# Editing a nanobody against an ADF-H domain

The surface this nanobody covered, on an ADF-H domain-containing protein from Opisthokonta, was made of an acidic loop near the N-terminus, the helix following it, and the end of a distant helix. Every structure here was computed, and each effect on binding reflects a prediction model's judgment of the interface, with nothing measured.

The target: MADVSDPSIAEAYLDVRNDKSETNWLLLDYESDRSDKLKLTQTGTGGLKELQEHLDDGKASFAYVRVTFSNDEQSTREKFALVVWIGPDCKVMRRAKVSVHTADVKNVLRVYSIEVAAREKDDLREEPIILRMRKAGGASYDGI

The starting nanobody: EVQLVESGGGLVQAGGSLRLSCVASGITVSEYLLAWYRQPPGNERDWVATIFKENIRYADSVKGRFTVSRDNAKNTLYLQMNSLEPEDTATYYCWDLLDNIWGQGTLVTVSS

Folding the sequences together gives this model.
């Protein structure tokens, strides 16, 4: 069971969801290799491209990102992705817990259109993610 | 609809104690991420404590003096405040972080 009770996590989630805020992503890491406590590592304004620069090959991380894209010539849409990152050098004990911990994270990062299982930084390329978001049609709640 | 109603605030002398209550409806306090925040006069809201299931966290400024608890039968969150100091003077709020719903607040004034 992961501890998601750090208030900075929920505060950052609400900030990313706020369409008046420039903040468009947040990154959660574990406090240490032996801890199942999550912390807010960073937020940013540079979208998926900036987020991928902060992913560590040795870690498992969770991220939440607002993606803005054109729906047609006269409108744009904003949709959200939950990113579950497992780096290629992530320790076996950590990797084994990620699926269970994802359920705990979804209790706080509740509203998203898609869940992205990321194993390489290229899994965060914007074009494939936007295509998935267009097909999804709406916000996903509780990982359904 | 989610509603949170705080009560139990008042005037107390330094060194005293108060217990605040937050009665919830529309959510179950045992299953939700809930927090106490406080807003000192003329300042921003400051985090006091968070509870989610078995996990409780406290701000350093209140550790050892404040205790969060729940009564699931009454669907109520409590903040027991002991050894109060004038710096604890604030309006205290409970917050449903998952739905982004705040209570109206209850004023605590600690006099010297």
């Amino acid at each position: 069971m992961a501890d998601v009770s750090d208030p900075s996590i929920a505060e950052a989630y609400l900030d990313v969801r706020n369409d008046k805020s420039e903040t468009n992503w947040l990154l959660l890491d574990y406090e240490s290799d032996r801890s199942d406590k999550l912390k807010l590592t960073q937020t940013g304004t540079g979208g998926l491209k900036e987020l991928q620069e902060h992913l560590d090959d040795g870690k498992a991380s969770f991220a939440y990102v607002r993606v803005t894209f054109s729906n047609d010539e006269q409108s744009t849409r904003e949709k959200f992705a939950l990113v579950v990152w497992i780096g290629p050098d992530c320790k076996v004990m950590r990797r084994a817990k990620v699926s269970v911990h994802t359920a705990d994270v979804k209790n706080v990062l509740r509203v998203y259109s898609i869940e992205v299982a990321a194993r390489e930084k290229d899994d965060l390329r914007e074009e494939p993610i936007i295509l998935r978001m267009r097909k999804a049609g709406g916000a996903s709640y509780d990982g359904i | 609809e989610v509603q949170l109603v705080e009560s139990g605030g008042g005037l107390v002398q330094a060194g005293g104690s108060l217990r605040l209550s937050c009665v919830a409806s529309g959510i179950t306090v045992s299953e939700y991420l809930l927090a106490w925040y406080r807003q000192p006069p003329g300042n921003e809201r400051d985090w006091v404590a968070t509870i989610f299931k078995e996990n409780i966290r406290y701000a350093d400024s209140v550790k050892g003096r404040f205790t969060v608890s729940r009564d699931n039968a009454k669907n109520t969150l409590y903040l027991q405040m002991n050894s109060l100091e004038p710096e604890d003077t604030a309006t205290y709020y409970c917050w449903d972080l998952l739905d982004n719903i705040w209570g109206q607040g209850t004023l605590v004034t600690v006099s010297s």

Numbering runs sequentially along each chain, without an antibody scheme. Edits were always to the nanobody, and each mutant was compared with the template, the best design up to that point.

## L33→A and F52→L

In CDR1, L33 rested against the target's S5, while F52 in CDR2 touched its V4 and N107. Shrinking both had a large negative predicted effect, and the model could not place the mutant reliably. Lost hydrophobic contact was a plausible cause, though neither edit could be blamed individually.

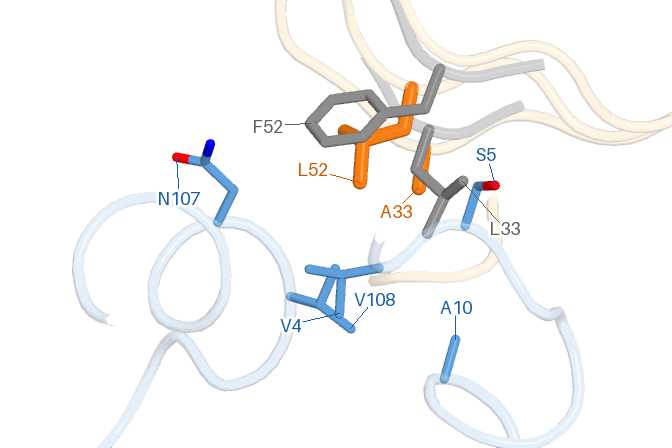
L33→A and F52→L near target V4, S5 and N107, with old side chains gray, new ones orange and target residues blue. The close-ups each come from a single predicted structure, whose polar contacts are dashed; a bond that most other predictions lack is treated as absent in the text.

## N55→R

N55 of CDR2 lay against the target's D3. With arginine there, the nanobody was far less likely to bind, by the model, and had no dependable placement. A positive charge beside an aspartate looked attractive, but the long side chain may have crowded the nanobody's R57, already paired with D3.

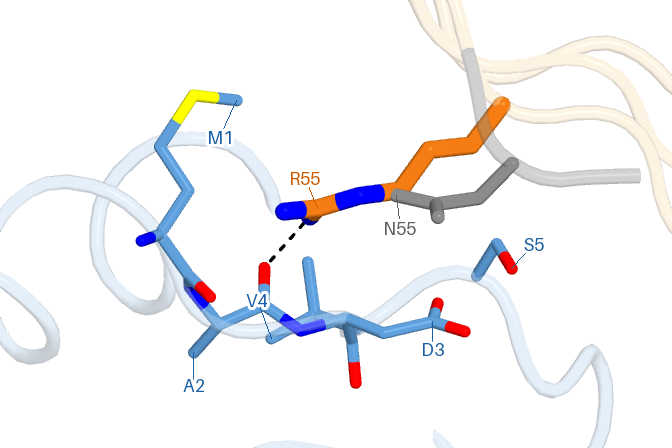
N55→R beside target M1, D3 and S5.

## L98→M and D99→N

In CDR3, L98 leaned on the target's R110, which D99 only grazed. The predicted effect was positive, and this mutant became the template. M98 reached the target's N107 and made a backbone hydrogen bond to R110, N99 remained peripheral, and the nanobody's K53 picked up target M1. The new contacts may have helped, but this comparison could not divide the credit.

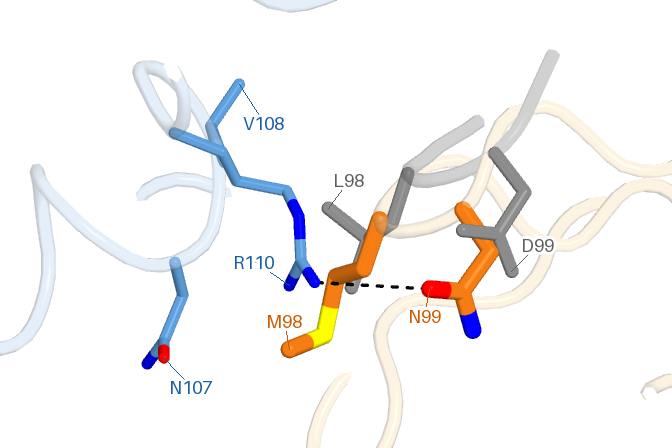
L98→M and D99→N with target N107, V108 and R110.

## M98→L

The next edit restored leucine where M98 touched the target's N107 and hydrogen-bonded to R110. The predicted effect was negative. Leucine kept only a simple contact with R110, suggesting that flexible methionine fitted this template better.

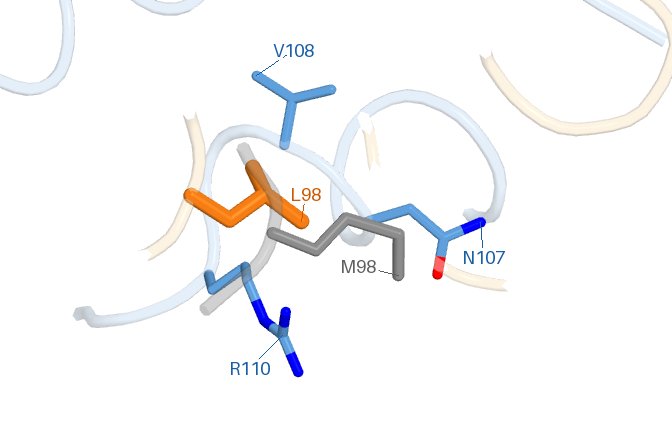
M98→L facing target N107, V108 and R110.

## W95→Y and L97→Y

Within CDR3, W95 covered the target's L14 and L97 met its A10. By the model, the double tyrosine mutant was much less likely to bind, and its position was uncertain. A bulky ring at 97 may have fitted poorly against the helix, although the edits were not separated.

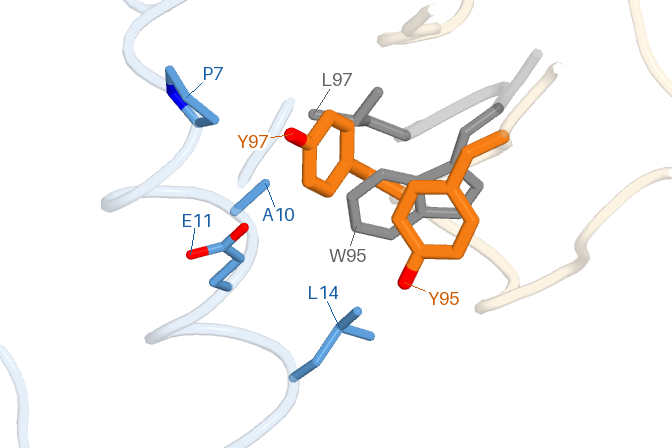
W95→Y and L97→Y along target P7, A10, E11 and L14.

## M98→L and N100→D

M98 still contacted the target's N107 and R110, and N100 of CDR3 sat against its L14. Changing both gave a strongly negative predicted effect, with no trustworthy complex. Leucine alone had already been unfavorable here, and a charge beside hydrophobic L14 might have added to the cost.

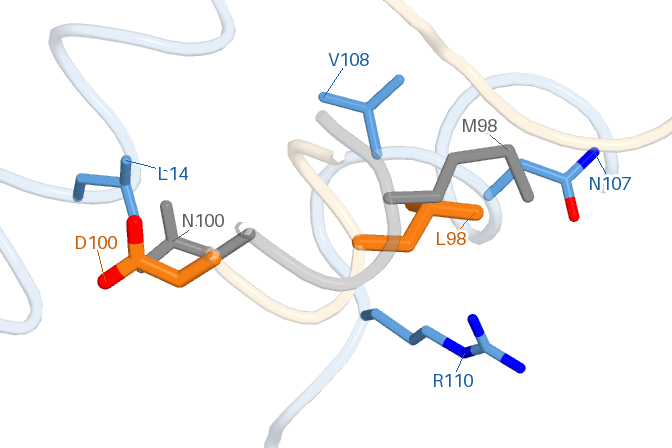
M98→L and N100→D near target L14, N107 and R110.

## W95→R

This time W95, lying against the target's L14, was replaced on its own. The mutant was more likely to bind, by the model, and took over as the template. R95 formed a salt bridge with target E11, and the nanobody's L97 regained contact with P7. Pairing with the helix's exposed acid was apparently worth more than covering its leucine.

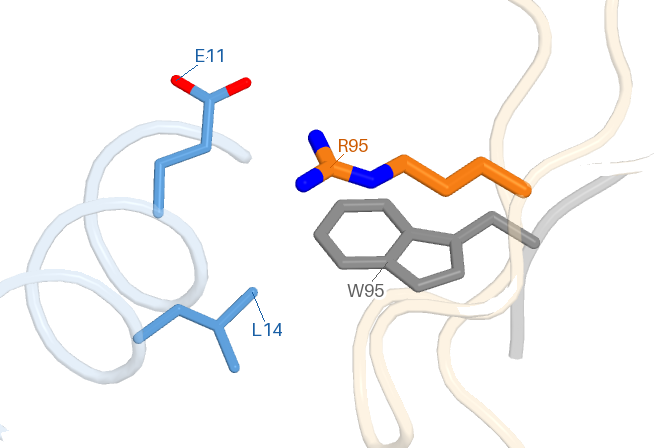
W95→R beside target E11 and L14.

## M98→L with R95 present

In the new template, M98 touched just the target's N107. Leucine now had an essentially neutral predicted effect, so methionine stayed. L98 settled against target V108 and R110, perhaps exchanging one modest contact for others of similar value.

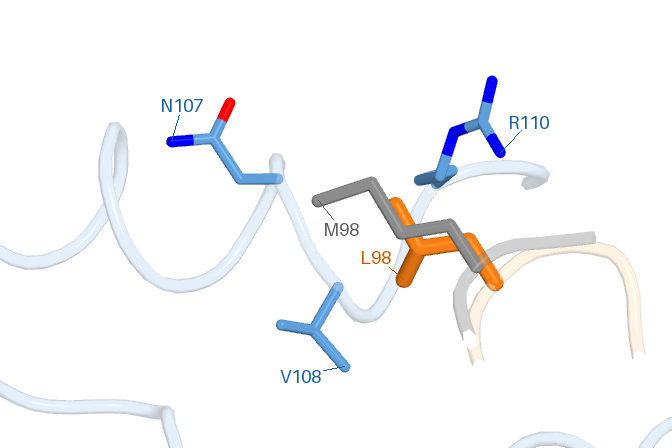
M98→L among target N107, V108 and R110.

## K53→M and R57→H

In CDR2, K53 touched the target's M1, while R57 formed salt bridges with its D3 and E31, hydrogen-bonded to S5 and lay along D6. The predicted effect was sharply negative, leaving no credible placement. Histidine, shorter and mostly uncharged, probably could not sustain that network, though K53→M may also have contributed.

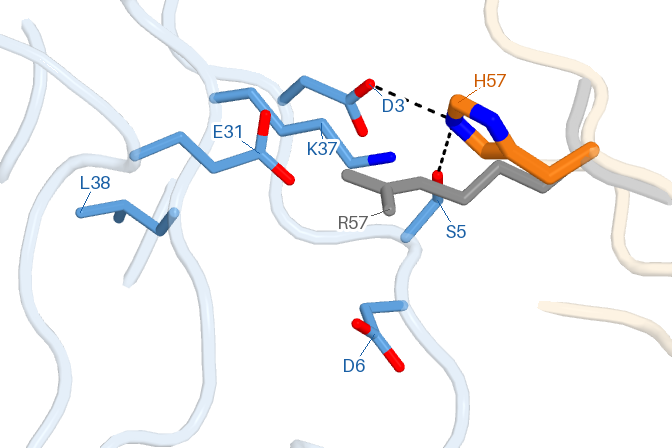
R57→H amid target D3, S5, D6 and E31.

## N99→D

N99 of CDR3 had no persistent contact with the target. Restoring aspartate made the nanobody less likely to bind, by the model. Yet D99 formed a salt bridge with target R110, so the contacts did not explain the result.

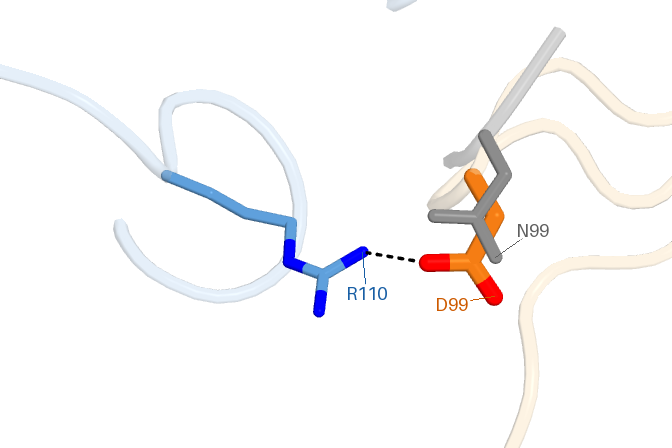
N99→D next to target R110.

## T50→V

T50 in CDR2 rested on the target's S5. The predicted effect of valine was about neutral, and the template stood. V50 met target P7 instead, while the nanobody's R57 lost some contact with S5. Valine has nearly threonine's shape, which probably made the swap easy to accommodate.

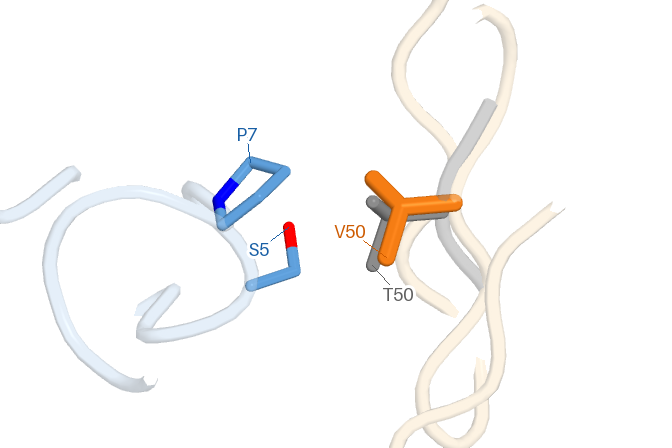
T50→V near target S5 and P7.

## T50→H and N55→K

These edits enlarged T50 and N55, which touched the target's S5 and D3 respectively. The model found this mutant far less likely to bind and could not settle its position. Either larger side chain might have crowded the acidic loop, and lysine at 55 echoed the earlier arginine.

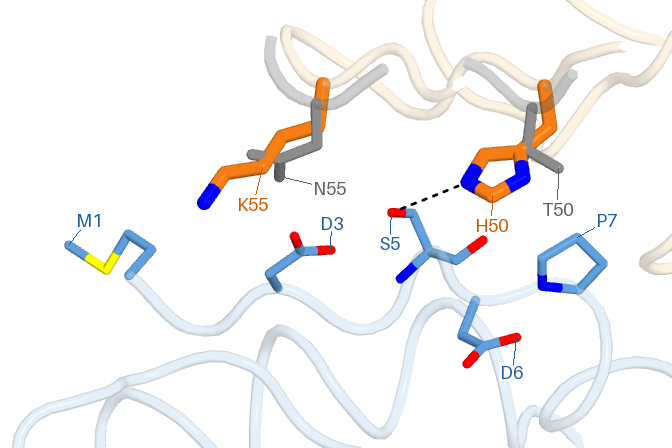
T50→H and N55→K around target D3, S5 and P7.

## L97→T

L97 lay across the target's P7 and A10. Threonine brought a large negative predicted effect and no reliable complex. Being shorter and more polar, it presumably left this small hydrophobic patch poorly covered.

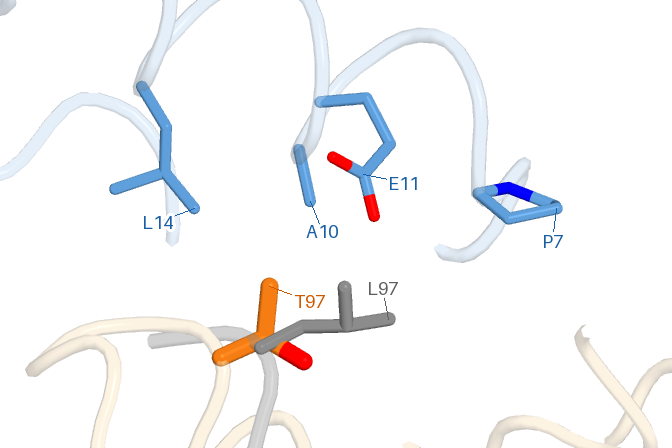
L97→T against target P7, A10, E11 and L14.

## M98→L and N100→D with R95 present

This pair returned on the R95 template, where M98 touched the target's N107 and N100 its L14. The predicted effect was negligible, and neither edit was kept. L98 met target V108 and R110, D100 stayed against L14, and the nanobody's R57 loosened against S5. The pair had been very damaging alongside W95, so the R95 salt bridge may have made CDR3 more tolerant.

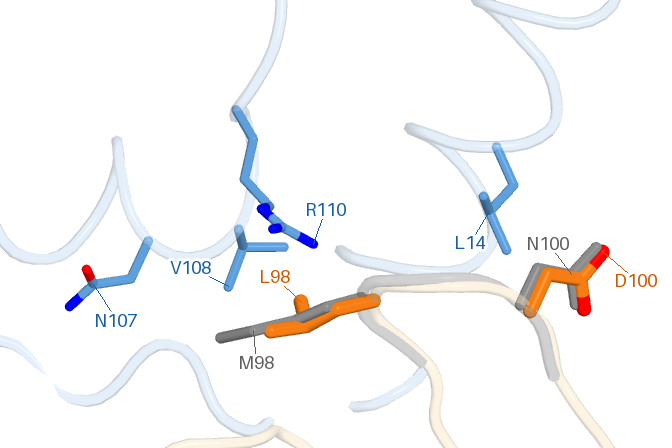
M98→L and N100→D with target L14, V108 and R110.

## T50→V and M98→L

Here T50, against the target's S5, and M98, against its N107, changed together. The predicted effect was positive, making this the new template. V50 touched target P7, and L98 met V108 and R110, with a backbone hydrogen bond to the latter. The nanobody's F52 traded target V4 for V108, while R57 gave up some contact with S5. Each edit had been neutral alone on the same template, so together they may have allowed a small, favorable reseating.

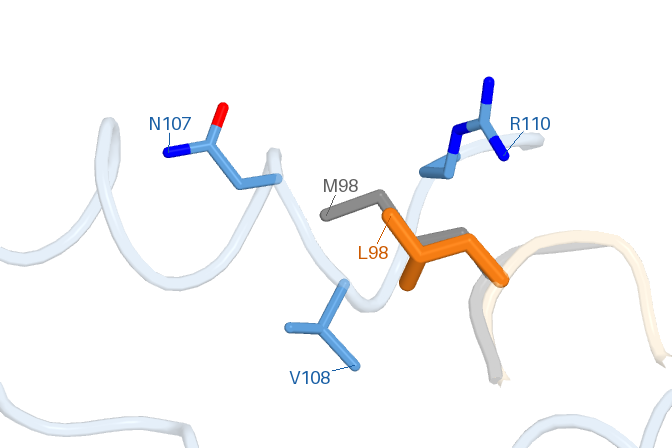
M98→L beside target N107, V108 and R110.

## R57→Y and L98→F

R57 now bridged to the target's D3, D6 and E31 and hydrogen-bonded to S5, while L98 lay against V108 and R110. With aromatic rings at both positions, binding was far less likely, by the model, and no convincing placement emerged. Losing the charge was a likely cause, but phenylalanine's share remained unknown.

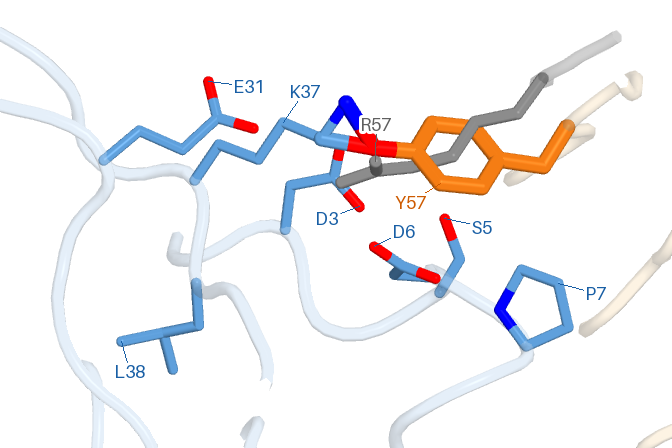
R57→Y among target D3, S5, D6 and E31.

## V50→M

V50 sat against the target's P7. For methionine the predicted effect was heavily negative, and the complex became uncertain. Since threonine and valine had both fitted, this position probably lacked room for a longer side chain.

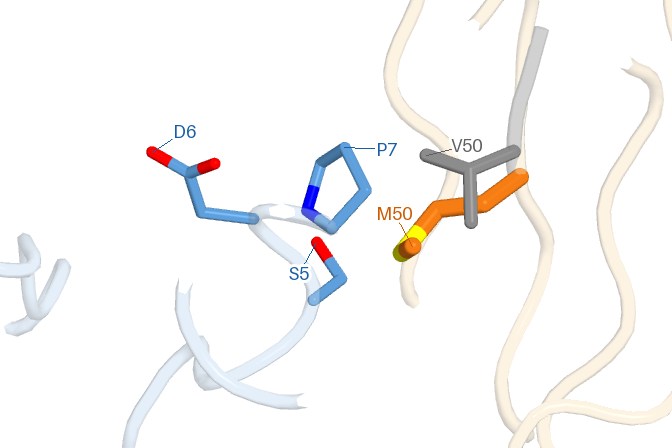
V50→M near target S5, D6 and P7.

## R57→A

Alanine replaced R57, the partner of the target's D3, S5, D6 and E31. This mutant was much less likely to bind, by the model. A57 made no lasting contact with the target. As a lone edit, it supported the inference that arginine's reach and charge anchored the nanobody to the acidic cluster.

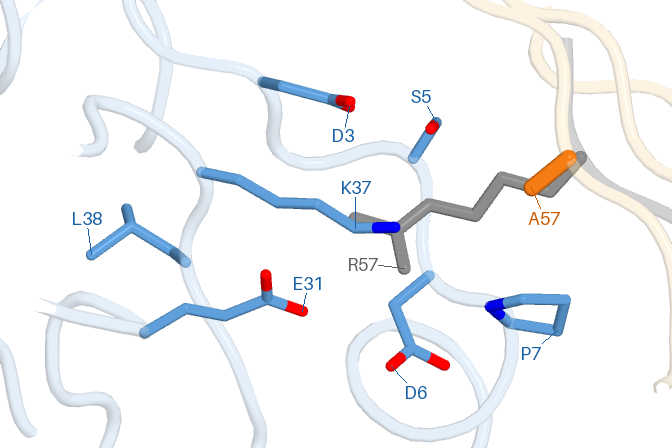
R57→A facing target D3, S5, D6 and E31.

## The resulting design

The best design overall carried T50→V, W95→R and D99→N, with position 98 back at its original leucine. By the model, it was far more likely to bind than the starting nanobody, and its interface was confidently predicted.

Its sequence: EVQLVESGGGLVQAGGSLRLSCVASGITVSEYLLAWYRQPPGNERDWVAVIFKENIRYADSVKGRFTVSRDNAKNTLYLQMNSLEPEDTATYYCRDLLNNIWGQGTLVTVSS

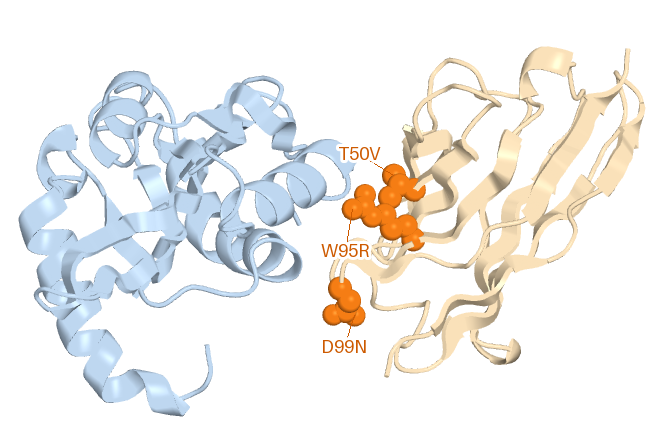
The whole final complex, with the target pale blue, the nanobody pale orange and side chains that differ from the start as orange spheres.

## What this target wants

The predictions favored arginine at nanobody position 57, for the target's D3, D6 and E31, and at 95, for E11. Between them, they favored hydrophobic side chains of the proper size: compact valine at 50 against target P7, and leucine at 97 across P7 and A10. Near the target's N107, V108 and R110, position 98 accepted leucine or methionine, depending on the other edits.

The nanobody's L33 and F52 seemed worth keeping, though they were only changed together. Its framework residues Y37, hydrogen-bonded to target E11, and W47, against P7, were never varied.

The predictions argued against removing R57, lengthening position 50, or putting a small polar residue at 97. They also favored neutral asparagine over arginine at 55 and over aspartate at 99, so an opposite charge nearby on the target was not, by itself, a reason to add one.